Antibody variants against a DUF4296 protein from Siphonobacter

The target was a DUF4296 domain-containing protein from Siphonobacter, possibly a single domain of it: MKTRLLLLLLVFGSACSNGPAPPDNLISRENMVQILTDVHLAEQRVSGLRMNTQDSSLIVFESFENKILKKYGADTGAYRVSYTYYMAHPDQFKEIYQGVIDTLTARDERARKQQHTGPDSTSRKPQ

Its site was mostly helical, with a short loop. The binder was an antibody Fv, which started as: VH: QVQLVQSGAEVKKPGSSVKVSCKASGGSFIFSIISWVRQAPGQGLEYLGEVIPLLGSANYNKKFKGRVTITADKSTSTAYMELSSLRSEDTAVYYCARMYLYYSDFDSDGYYWGQGTMVTVSS VL: DVVMTQSPLSLPVTLGQPASISCRSSQSLLDSNGNTNLNWFQQRPGQSPRRLIYKVSNRDSGVPDRFSGSGSGTDFTLKISRVEAEDVGVYYCMQDLQLPLTFGQGTKLEIK

A model of the two together, with the target as the first chain:
């Protein structure tokens, strides 16, 4: 954090841009969509668990978050910096958040189809 | 593949203790909830307690408080249930069961059972 | 503790006919996420239990679609649309909203 802040201050003096510069370790929008989708699902999973304390819930959630980030080749630092960057860029953040909604909707539709369209119907049909 | 293998059947005298093991393979042991459920002959299912290996903490059915100890050994992926001060009414098949704590959109979130361990308490 | 009450406790069924098992909880099984924490298990003779249904109506992997669950609040139903010989066994409902986990008494399904 400090080292990257110092580097950014040194480079900032040479930039012609009016907006904040993207971080060197910026997670792509596509990966952010997948990460945030999985983080939302993990949050729901933790809140559905029968935990005795808030501390237990936080430990479990942090363990899930670390596993999610590792799945996409990211670390906590890159995730936090990227999240902050995209929140400061509303057009990009809106696209990411819409991608999360679309991904969750598609997964829910697929799950409903698997429950309803299994061997199906009638009579006869396959299984 | 997910598999739970329990230790073998035991015959015990009243007043003694029994310790049943449950070795898990497949999936992540530390991201599991390992529950213990028993079934007396011809009877229904009764929950004893559970352990979450990630947290190391256990929860017990208060009906058994003081007699049940549930632990997990992360290095061997094995959960244990110990029941002390055995009585004849503790004669039952003891099951471990596993559900995943871990989040996944396509992983099986199944509920997996060991083969059961018969514990017979007789004089 | 949440009390789970099943009916009937014994269910003789003609092969190929439907079967229905009721389960009632002493309190709502709805959690803060809007999920209802009601499960159904099957135990065939001499075997370990197997989960069939979770969260009221979701079939586990490999469970035939002749099994379906429904209900809300405190009243739940497991249905088998066409009973087969392999369906013989004892069926249990279970709540996992809160500890201790509690099971219904079991319903023994038999072919008459």
């Amino acid at each position: 954090m400090k080292t990257r802040l110092l580097l950014l201050l040194l480079v900032f003096g040479s930039a012609c841009s009016n907006g904040p510069a993207p971080p060197d370790n910026l997670i792509s929008r596509e990966n952010m969509v997948q990460i945030l989708t999985d983080v939302h699902l993990a949050e729901q999973r933790v809140s559905g668990l029968r935990m005795n304390t808030q501390d237990s819930s936080l430990i479990v959630f942090e363990s899930f978050e670390n596993k999610i980030l590792k799945k996409y080749g990211a670390d906590t630092g890159a995730y936090r910096v990227s999240y902050t960057y995209y929140m400061a860029h509303p057009d990009q953040f809106k696209e990411i958040y819409q991608g999360v909604i679309d991904t969750l909707t598609a997964r829910d539709e697929r799950a409903r189809k698997q429950q309803h369209t299994g061997p199906d119907s009638t009579s006869r049909k396959p299984q | 593949q997910v598999q739970l293998v329990q230790s073998g059947a035991e015959v015990k005298k009243p007043g003694s203790s029994v310790k049943v093991s449950c070795k898990a393979s497949g999936g992540s042991f530390i991201f599991s909830i390992i529950s213990w459920v028993r079934q007396a002959p011809g009877q229904g299912l009764e929950y004893l307690g559970e352990v979450i290996p990630l947290l190391g903490s256990a929860n017990y059915n208060k009906k058994f408080k003081g007699r049940v100890t549930i632990t997990a050994d992360k290095s061997t992926s094995t959960a244990y249930m110990e029941l002390s001060s055995l009585r004849s009414e503790d004669t039952a098949v003891y099951y471990c069961a596993r559900m995943y704590l871990y989040y996944s959109d396509f992983d099986s979130d199944g509920y997996y059972w060991g083969q059961g361990t018969m514990v017979t308490v007789s004089s | 503790d949440v009390v789970m009450t099943q009916s009937p406790l014994s269910l003789p069924v003609t092969l190929g006919q439907p079967a229905s098992i009721s389960c009632r909880s002493s309190q709502s099984l709805l959690d803060s996420n809007g999920n209802t924490n009601l499960n159904w298990f099957q135990q065939r003779p001499g075997q370990s239990p197997r989960r069939l249904i979770y969260k009221v109506s979701n079939r586990d992997s490999g469970v035939p679609d002749r099994f379906s669950g429904s209900g809300s609040g405190t009243d739940f139903t497991l249905k088998i649309s066409r009973v087969e010989a392999e369906d013989v066994g004892v069926y249990y409902c279970m709540q996992d909203l809160q500890l201790p986990l509690t099971f219904g008494q079991g319903t023994k399904l038999e072919i008459k």

Structures and outcomes alike were computed rather than measured, so every statement about binding is a prediction. Binder residues carry H: or L: for the heavy or light chain and are numbered sequentially along each; target residues have no prefix.

At the start, CDR-H2 and CDR-H3 covered a hydrophobic patch formed by Leu49, Met51, Ile59, Val60 and Phe64. The basic residues Arg45, Arg50 and Lys67 also met the binder, with Arg50 salt-bridged to H:Glu50.

Round 1 tried H:Met99→Ser in CDR-H3, where methionine grazed Arg45 and Arg50. Predicted binding dropped. The variant could not be placed confidently on the target, leaving its contacts unknown. Methionine may have supported the loop's shape.

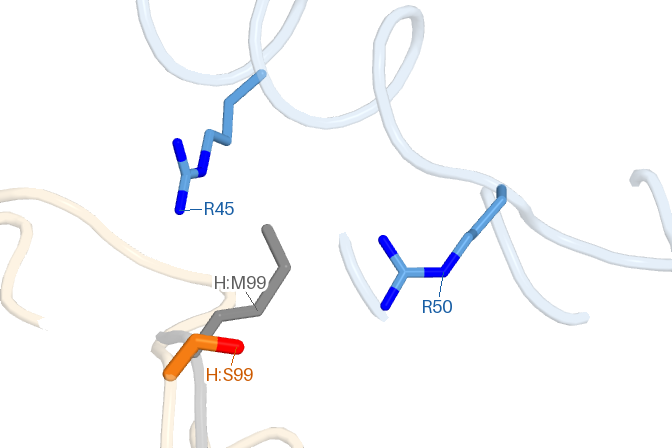
H:Met99→Ser near Arg45 and Arg50, with the old side chain gray, the new one orange and target residues blue. These views use one predicted model apiece and draw its polar contacts as dashes; some don't hold up in repeat predictions, and the text doesn't count them.

Round 2 combined H:Ile52→Val + H:Asp105→Gly + L:Asn33→Asp. The isoleucine lay against Met51, the aspartate paired with Arg107, and the CDR-L1 asparagine hydrogen-bonded to Ser47 and the Gln44 backbone. Computed affinity declined, and no reliable pose emerged. Glycine cannot form a salt bridge, and aspartate lacks asparagine's hydrogen-bond donor, so several losses may have added up.

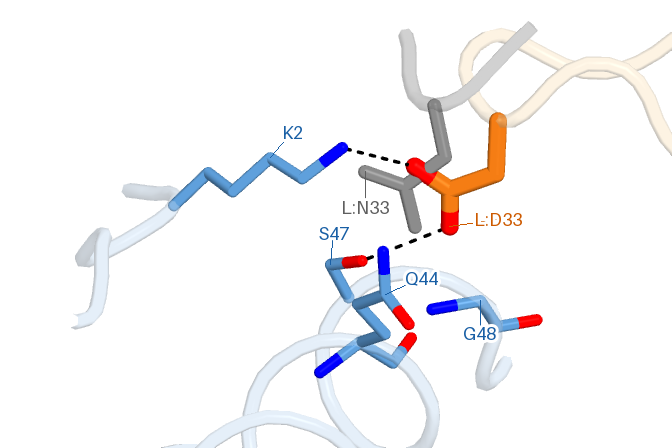
L:Asn33→Asp beside Gln44, Ser47 and Gly48.

Round 3 tested H:Ser104→Ala + H:Asp105→Gly + L:Leu97→Glu. The serine had no stable contact, the aspartate bridged to Arg107, and the leucine brushed Arg50. Affinity was estimated to be lower than that of the best design so far. The pose was uncertain, but glycine may have both removed a charge pair and loosened CDR-H3.

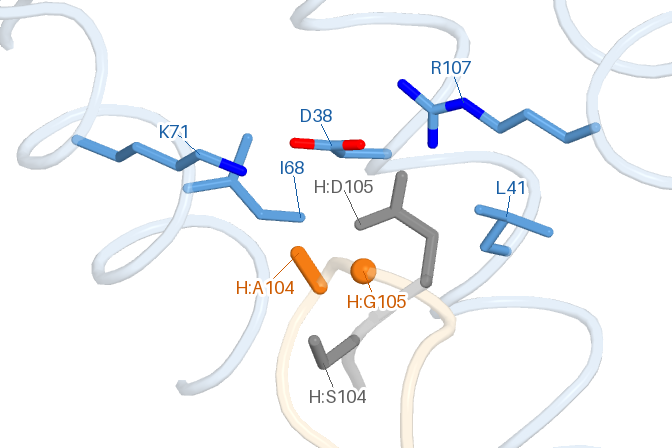
H:Ser104→Ala + H:Asp105→Gly near Asp38, Leu41 and Arg107.

Round 4 introduced H:Tyr100→Pro + L:Asp96→Ser. The tyrosine made a backbone hydrogen bond to Arg45, and the aspartate lightly touched Arg50. According to the model, the pair likely diminished binding. No dependable structure resulted, though proline, which restricts the backbone and lacks an amide hydrogen, could have disturbed that bond.

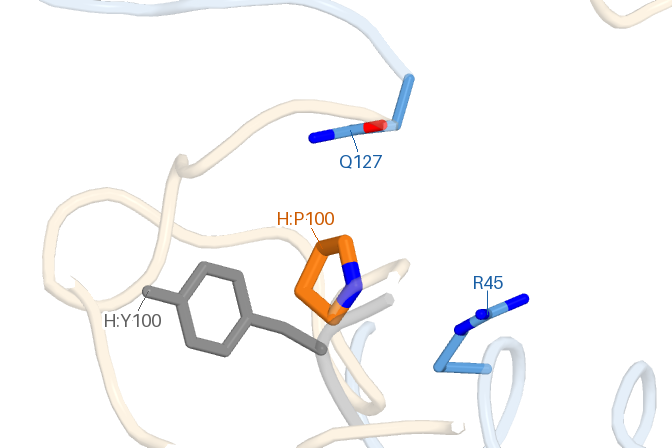
H:Tyr100→Pro with Arg45 and Gln127.

Round 5 made H:Leu101→Glu + H:Tyr103→Arg in CDR-H3. The leucine rested on Leu49 and Phe64, the tyrosine on Leu41. Modelled binding fell, and the placement was unresolved. Putting charges against these nonpolar residues was probably costly.

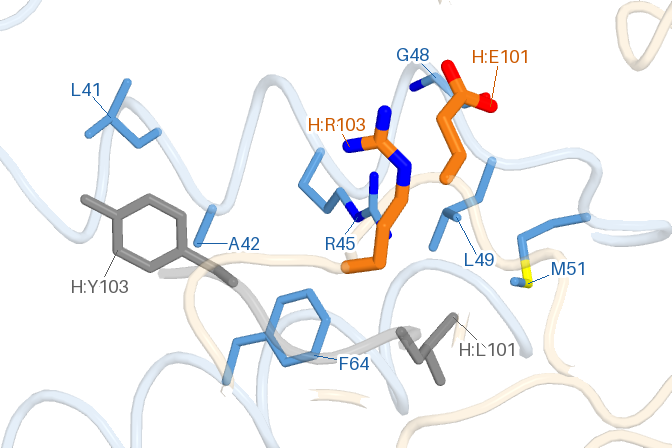
H:Leu101→Glu + H:Tyr103→Arg laid onto the earlier pose, near Leu41, Leu49 and Phe64.

Round 6 tried H:Met99→Trp + H:Asp105→Tyr + L:Asn58→Leu. The methionine skimmed Arg45 and Arg50, the aspartate paired with Arg107, and the CDR-L2 asparagine just reached Gln115. Predicted affinity declined. Without a trustworthy pose, crowding by tryptophan and loss of the salt bridge remained only possible causes.

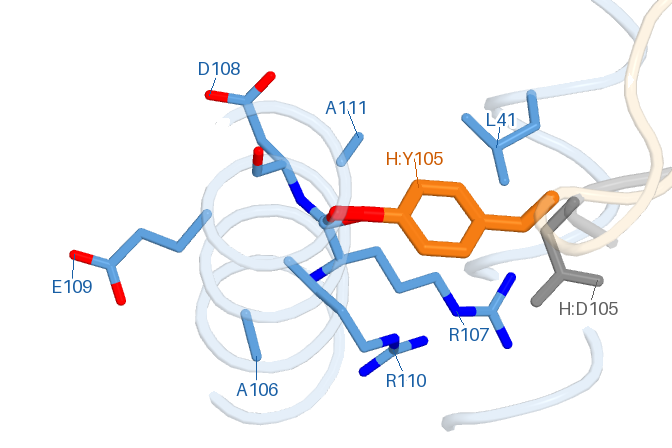
H:Asp105→Tyr near Leu41, Arg107 and Ala111.

Round 7 combined H:Ile52→Gln + H:Met99→Ser + H:Phe106→Tyr. The isoleucine touched Met51, the methionine grazed Arg45 and Arg50, and the phenylalanine had no lasting contact. Estimated affinity was below that of the best design so far, with no settled pose. The serine, already unfavorable alone, may have sufficed to explain this.

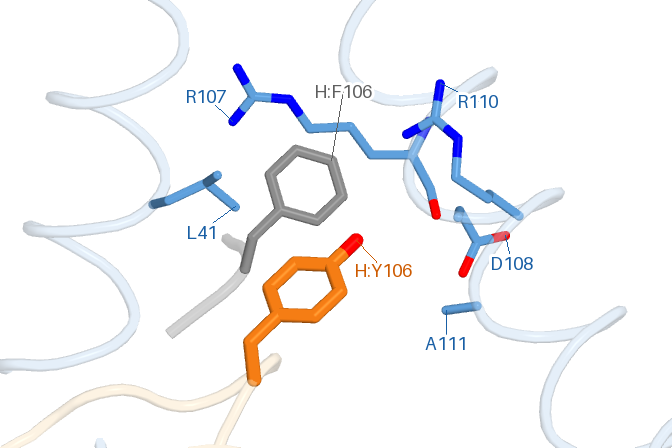
H:Phe106→Tyr laid onto the earlier pose, near Leu41, Arg107 and Ala111.

Round 8 tested H:Ile52→Gln + H:Leu101→Tyr + H:Phe106→Tyr. The isoleucine and leucine covered Met51, Leu49 and Phe64, while the phenylalanine lacked a steady partner. The model suggested weaker binding and gave no confident arrangement. Polar glutamine or a bulky replacement for the leucine may have suited the hydrophobic patch poorly.

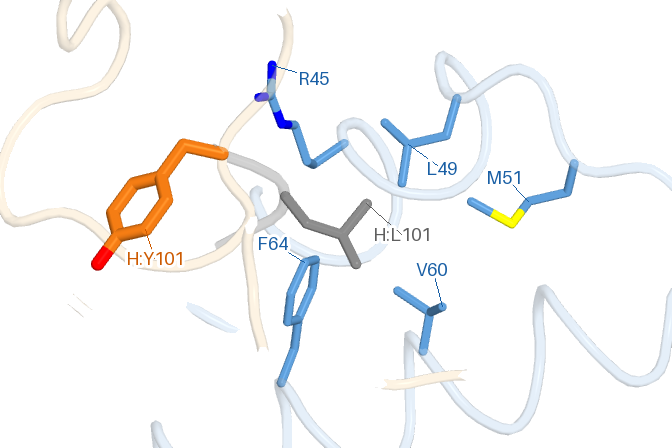
H:Leu101→Tyr laid onto the earlier pose, near Leu49, Val60 and Phe64.

Round 9 made the single mutation H:Tyr103→Lys, replacing the ring that lay on Leu41. Predicted binding dropped, so the start remained the best design so far. The new contacts could not be assigned, but a flexible, charged chain probably substituted poorly for an aromatic surface.

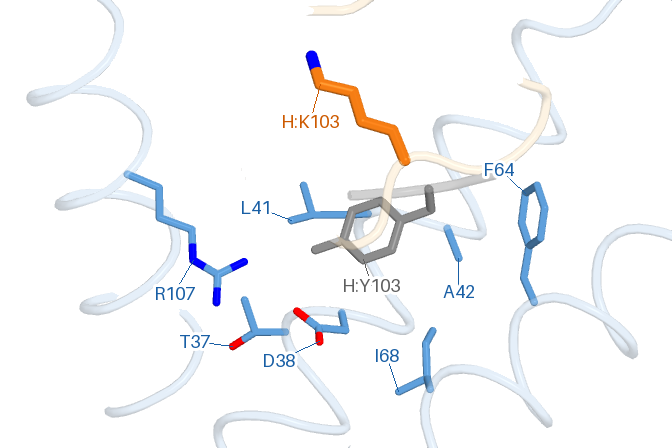
H:Tyr103→Lys laid onto the earlier pose, near Asp38, Leu41 and Phe64.

Round 10 tried H:Phe31→Asp in CDR-H1, where phenylalanine contacted Ser63, Phe64 and Lys67. Computed affinity improved, and the mutation was kept. Aspartate lay against Lys67 and formed a salt bridge with it, while a shift in pose brought H:Leu54 onto Ile59. A short acidic side chain apparently suited this spot better than a large ring.

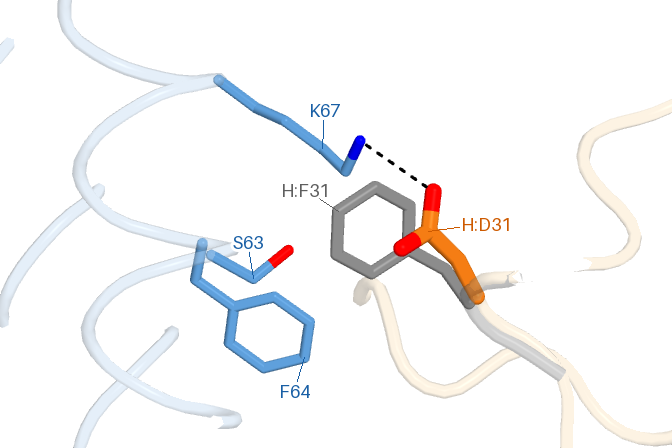
H:Phe31→Asp beside Ser63, Phe64 and Lys67.

Round 11 introduced H:Ile52→Phe + H:Leu101→Ile + H:Phe106→Tyr. By now H:Ile52 only grazed Met51, and H:Phe106 still had no stable contact. H:Leu101 touched Leu49, Val60 and Phe64 and made a backbone hydrogen bond to Arg45. Affinity was estimated to be higher than that of the best design so far, and all three mutations were carried forward.

In the shifted pose, H:Phe52 covered Met51 and Val60, H:Ile101 retained Leu49 and Phe64, and H:Tyr106 reached Leu41, Arg107 and Ala111. H:Tyr102 left Phe64 and Lys67 but took over the bond to Arg45, H:Tyr103 gained Phe64 and Ile68, and H:Asp31 lost its packing against Lys67. Broader aromatic packing plausibly helped, although no single mutation could be credited.

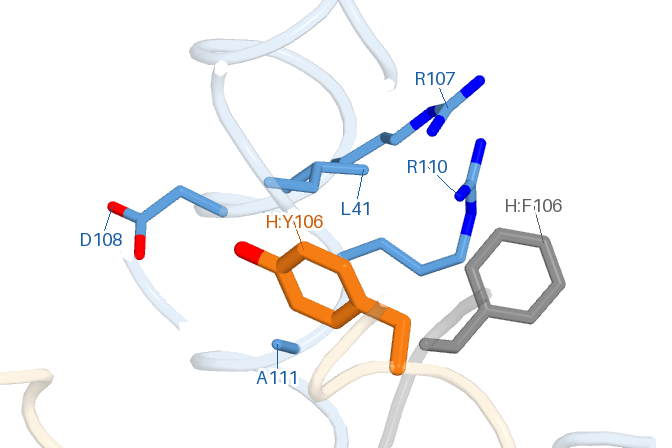
H:Phe106→Tyr with Leu41, Arg107 and Ala111.

Round 12 made H:Phe52→Ile + H:Leu55→Asp in CDR-H2. Both old residues touched Met51 and Val60, and the leucine also met Ser56 and Ile59. By the model's account, binding likely weakened. The pose moved, and isoleucine kept only Met51. Aspartate hydrogen-bonded to Ser56 and stayed against Ile59 but lost Met51 and Val60. The new bond apparently did not repay the lost hydrophobic cover.

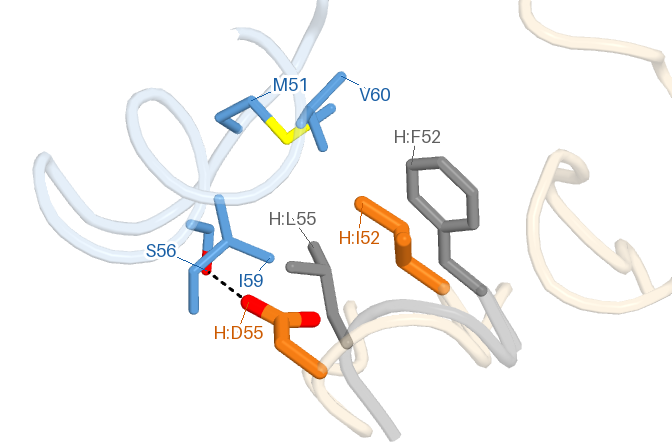
H:Phe52→Ile + H:Leu55→Asp with Met51, Ser56, Ile59 and Val60.

Round 13 tested H:Tyr100→Thr + H:Ile101→Leu. The tyrosine no longer held a steady contact, and the isoleucine sat on Leu49 and Phe64. Predicted binding rose, and both mutations were kept. Threonine made a backbone hydrogen bond to Arg45, and the restored leucine added Val60, which H:Phe52 released. As the pose adjusted, H:Tyr102 regained Lys67 and H:Tyr106 met Arg45. The pair may have seated CDR-H3 more snugly.

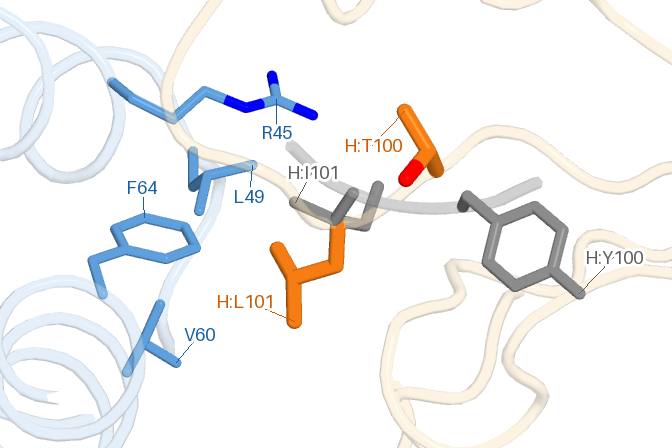
H:Tyr100→Thr + H:Ile101→Leu with Arg45, Leu49, Val60 and Phe64.

Round 14 combined H:Ile30→Tyr + H:Leu101→Tyr. The isoleucine had no regular partner, whereas the leucine touched Leu49, Val60 and Phe64. Computed affinity declined sharply. H:Tyr30 found no partner either, and H:Tyr101 lost Val60. In the altered pose, H:Thr100 and H:Tyr106 left Arg45 and H:Tyr102 left Lys67, although H:Tyr106 gained Arg107 and Ala111 and H:Asp107 met Lys125. The larger ring at H:101 probably displaced the loop, though it was never tested alone.

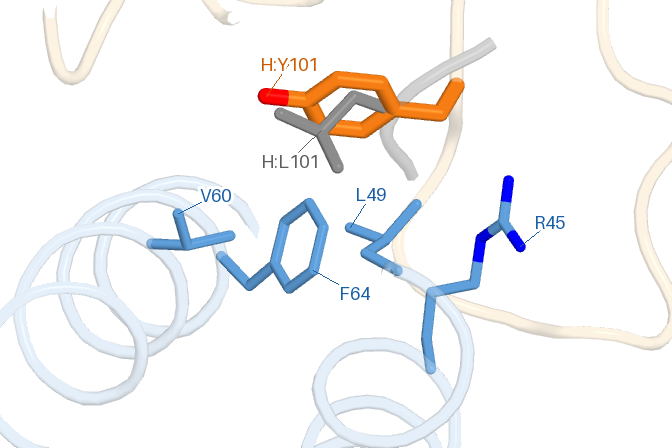
H:Leu101→Tyr with Arg45, Leu49, Val60 and Phe64.

Round 15 tried H:Tyr103→Asp + L:Leu99→Glu. The tyrosine hydrogen-bonded to Asp38 and nestled against it, Ala42, Phe64 and Ile68; the CDR-L3 leucine lay along Arg50. Estimated affinity was far below that of the best design so far. Glutamate formed a salt bridge with Arg50, but aspartate held no steady contact. Among other shifts, H:Tyr102 lost Lys67 and ceded its Arg45 bond to H:Leu101. Losing the ring, and perhaps repelling Asp38, likely outweighed the new charge pair.

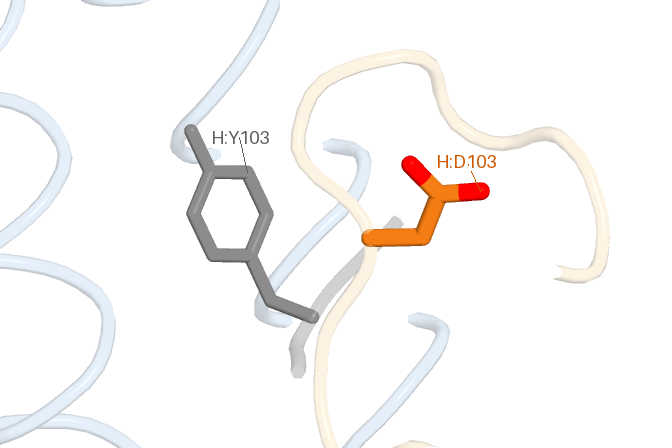
H:Tyr103→Asp with the old binder laid onto the new pose and no target residue close enough to draw.

Round 16 made H:Asp31→Glu, lengthening the side chain that paired with Lys67. The model indicated that binding likely diminished greatly. Glutamate kept the salt bridge and also lay against Lys67, but the pose moved. H:Leu54 lost Ile59, H:Tyr106 lost Arg45, and a backbone bond to Arg45 passed from H:Tyr102 to H:Leu101, while H:Tyr102 gained Phe64 and H:Tyr103 gained Leu41. The extra length may have nudged the binder out of register, but the contacts did not explain so large a loss.

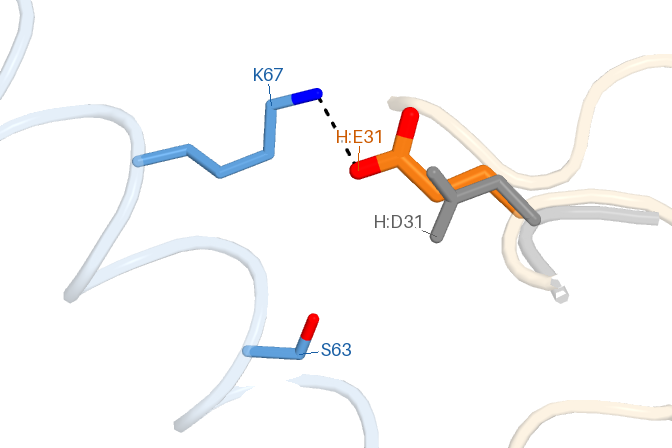
H:Asp31→Glu beside Ser63 and Lys67.

The overall best design came from round 13: VH: QVQLVQSGAEVKKPGSSVKVSCKASGGSFIDSIISWVRQAPGQGLEYLGEVFPLLGSANYNKKFKGRVTITADKSTSTAYMELSSLRSEDTAVYYCARMTLYYSDYDSDGYYWGQGTMVTVSS VL: DVVMTQSPLSLPVTLGQPASISCRSSQSLLDSNGNTNLNWFQQRPGQSPRRLIYKVSNRDSGVPDRFSGSGSGTDFTLKISRVEAEDVGVYYCMQDLQLPLTFGQGTKLEIK

It differed from the start by H:Phe31→Asp + H:Ile52→Phe + H:Tyr100→Thr + H:Phe106→Tyr. Its predicted binding was far better, with moderate confidence in the modelled interface.

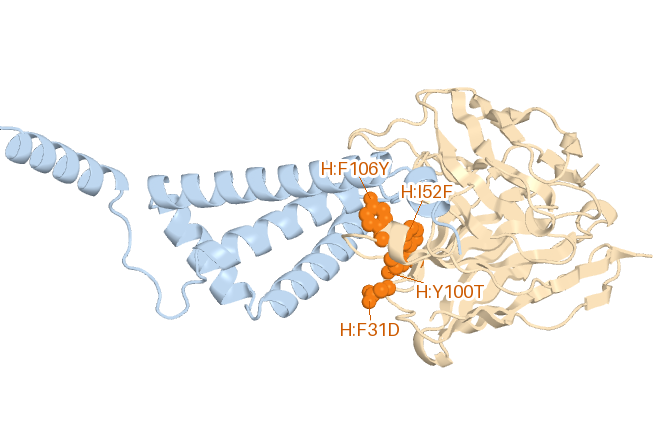
The final complex, with the target pale blue, the binder pale orange and side chains that differ from the start as orange spheres.

For this target, the predictions favored a hydrophobic center: leucine at H:101 against Leu49, Val60 and Phe64, tyrosine at H:103 between Asp38, Phe64 and Ile68, and H:Phe52, H:Leu54 and H:Leu55 over Met51, Ile59 and Val60. At the edge they favored aspartate at H:31 facing Lys67, over both phenylalanine and glutamate. H:Thr100 and H:Tyr106 engaged Arg45, although they, like H:Phe52, were supported only in combinations. H:Glu50, H:Asn59 and L:Asn33 supplied polar links to Arg50, Asn52, Gln44 and Ser47.

The predictions disfavored serine at H:99 and lysine at H:103 on their own. They also ran against combinations that put charge at H:55, H:101 or H:103, placed tyrosine at H:101 or proline at H:100, or removed H:Asp105. A new salt bridge or hydrogen bond was not enough when it came with lost packing in the hydrophobic center.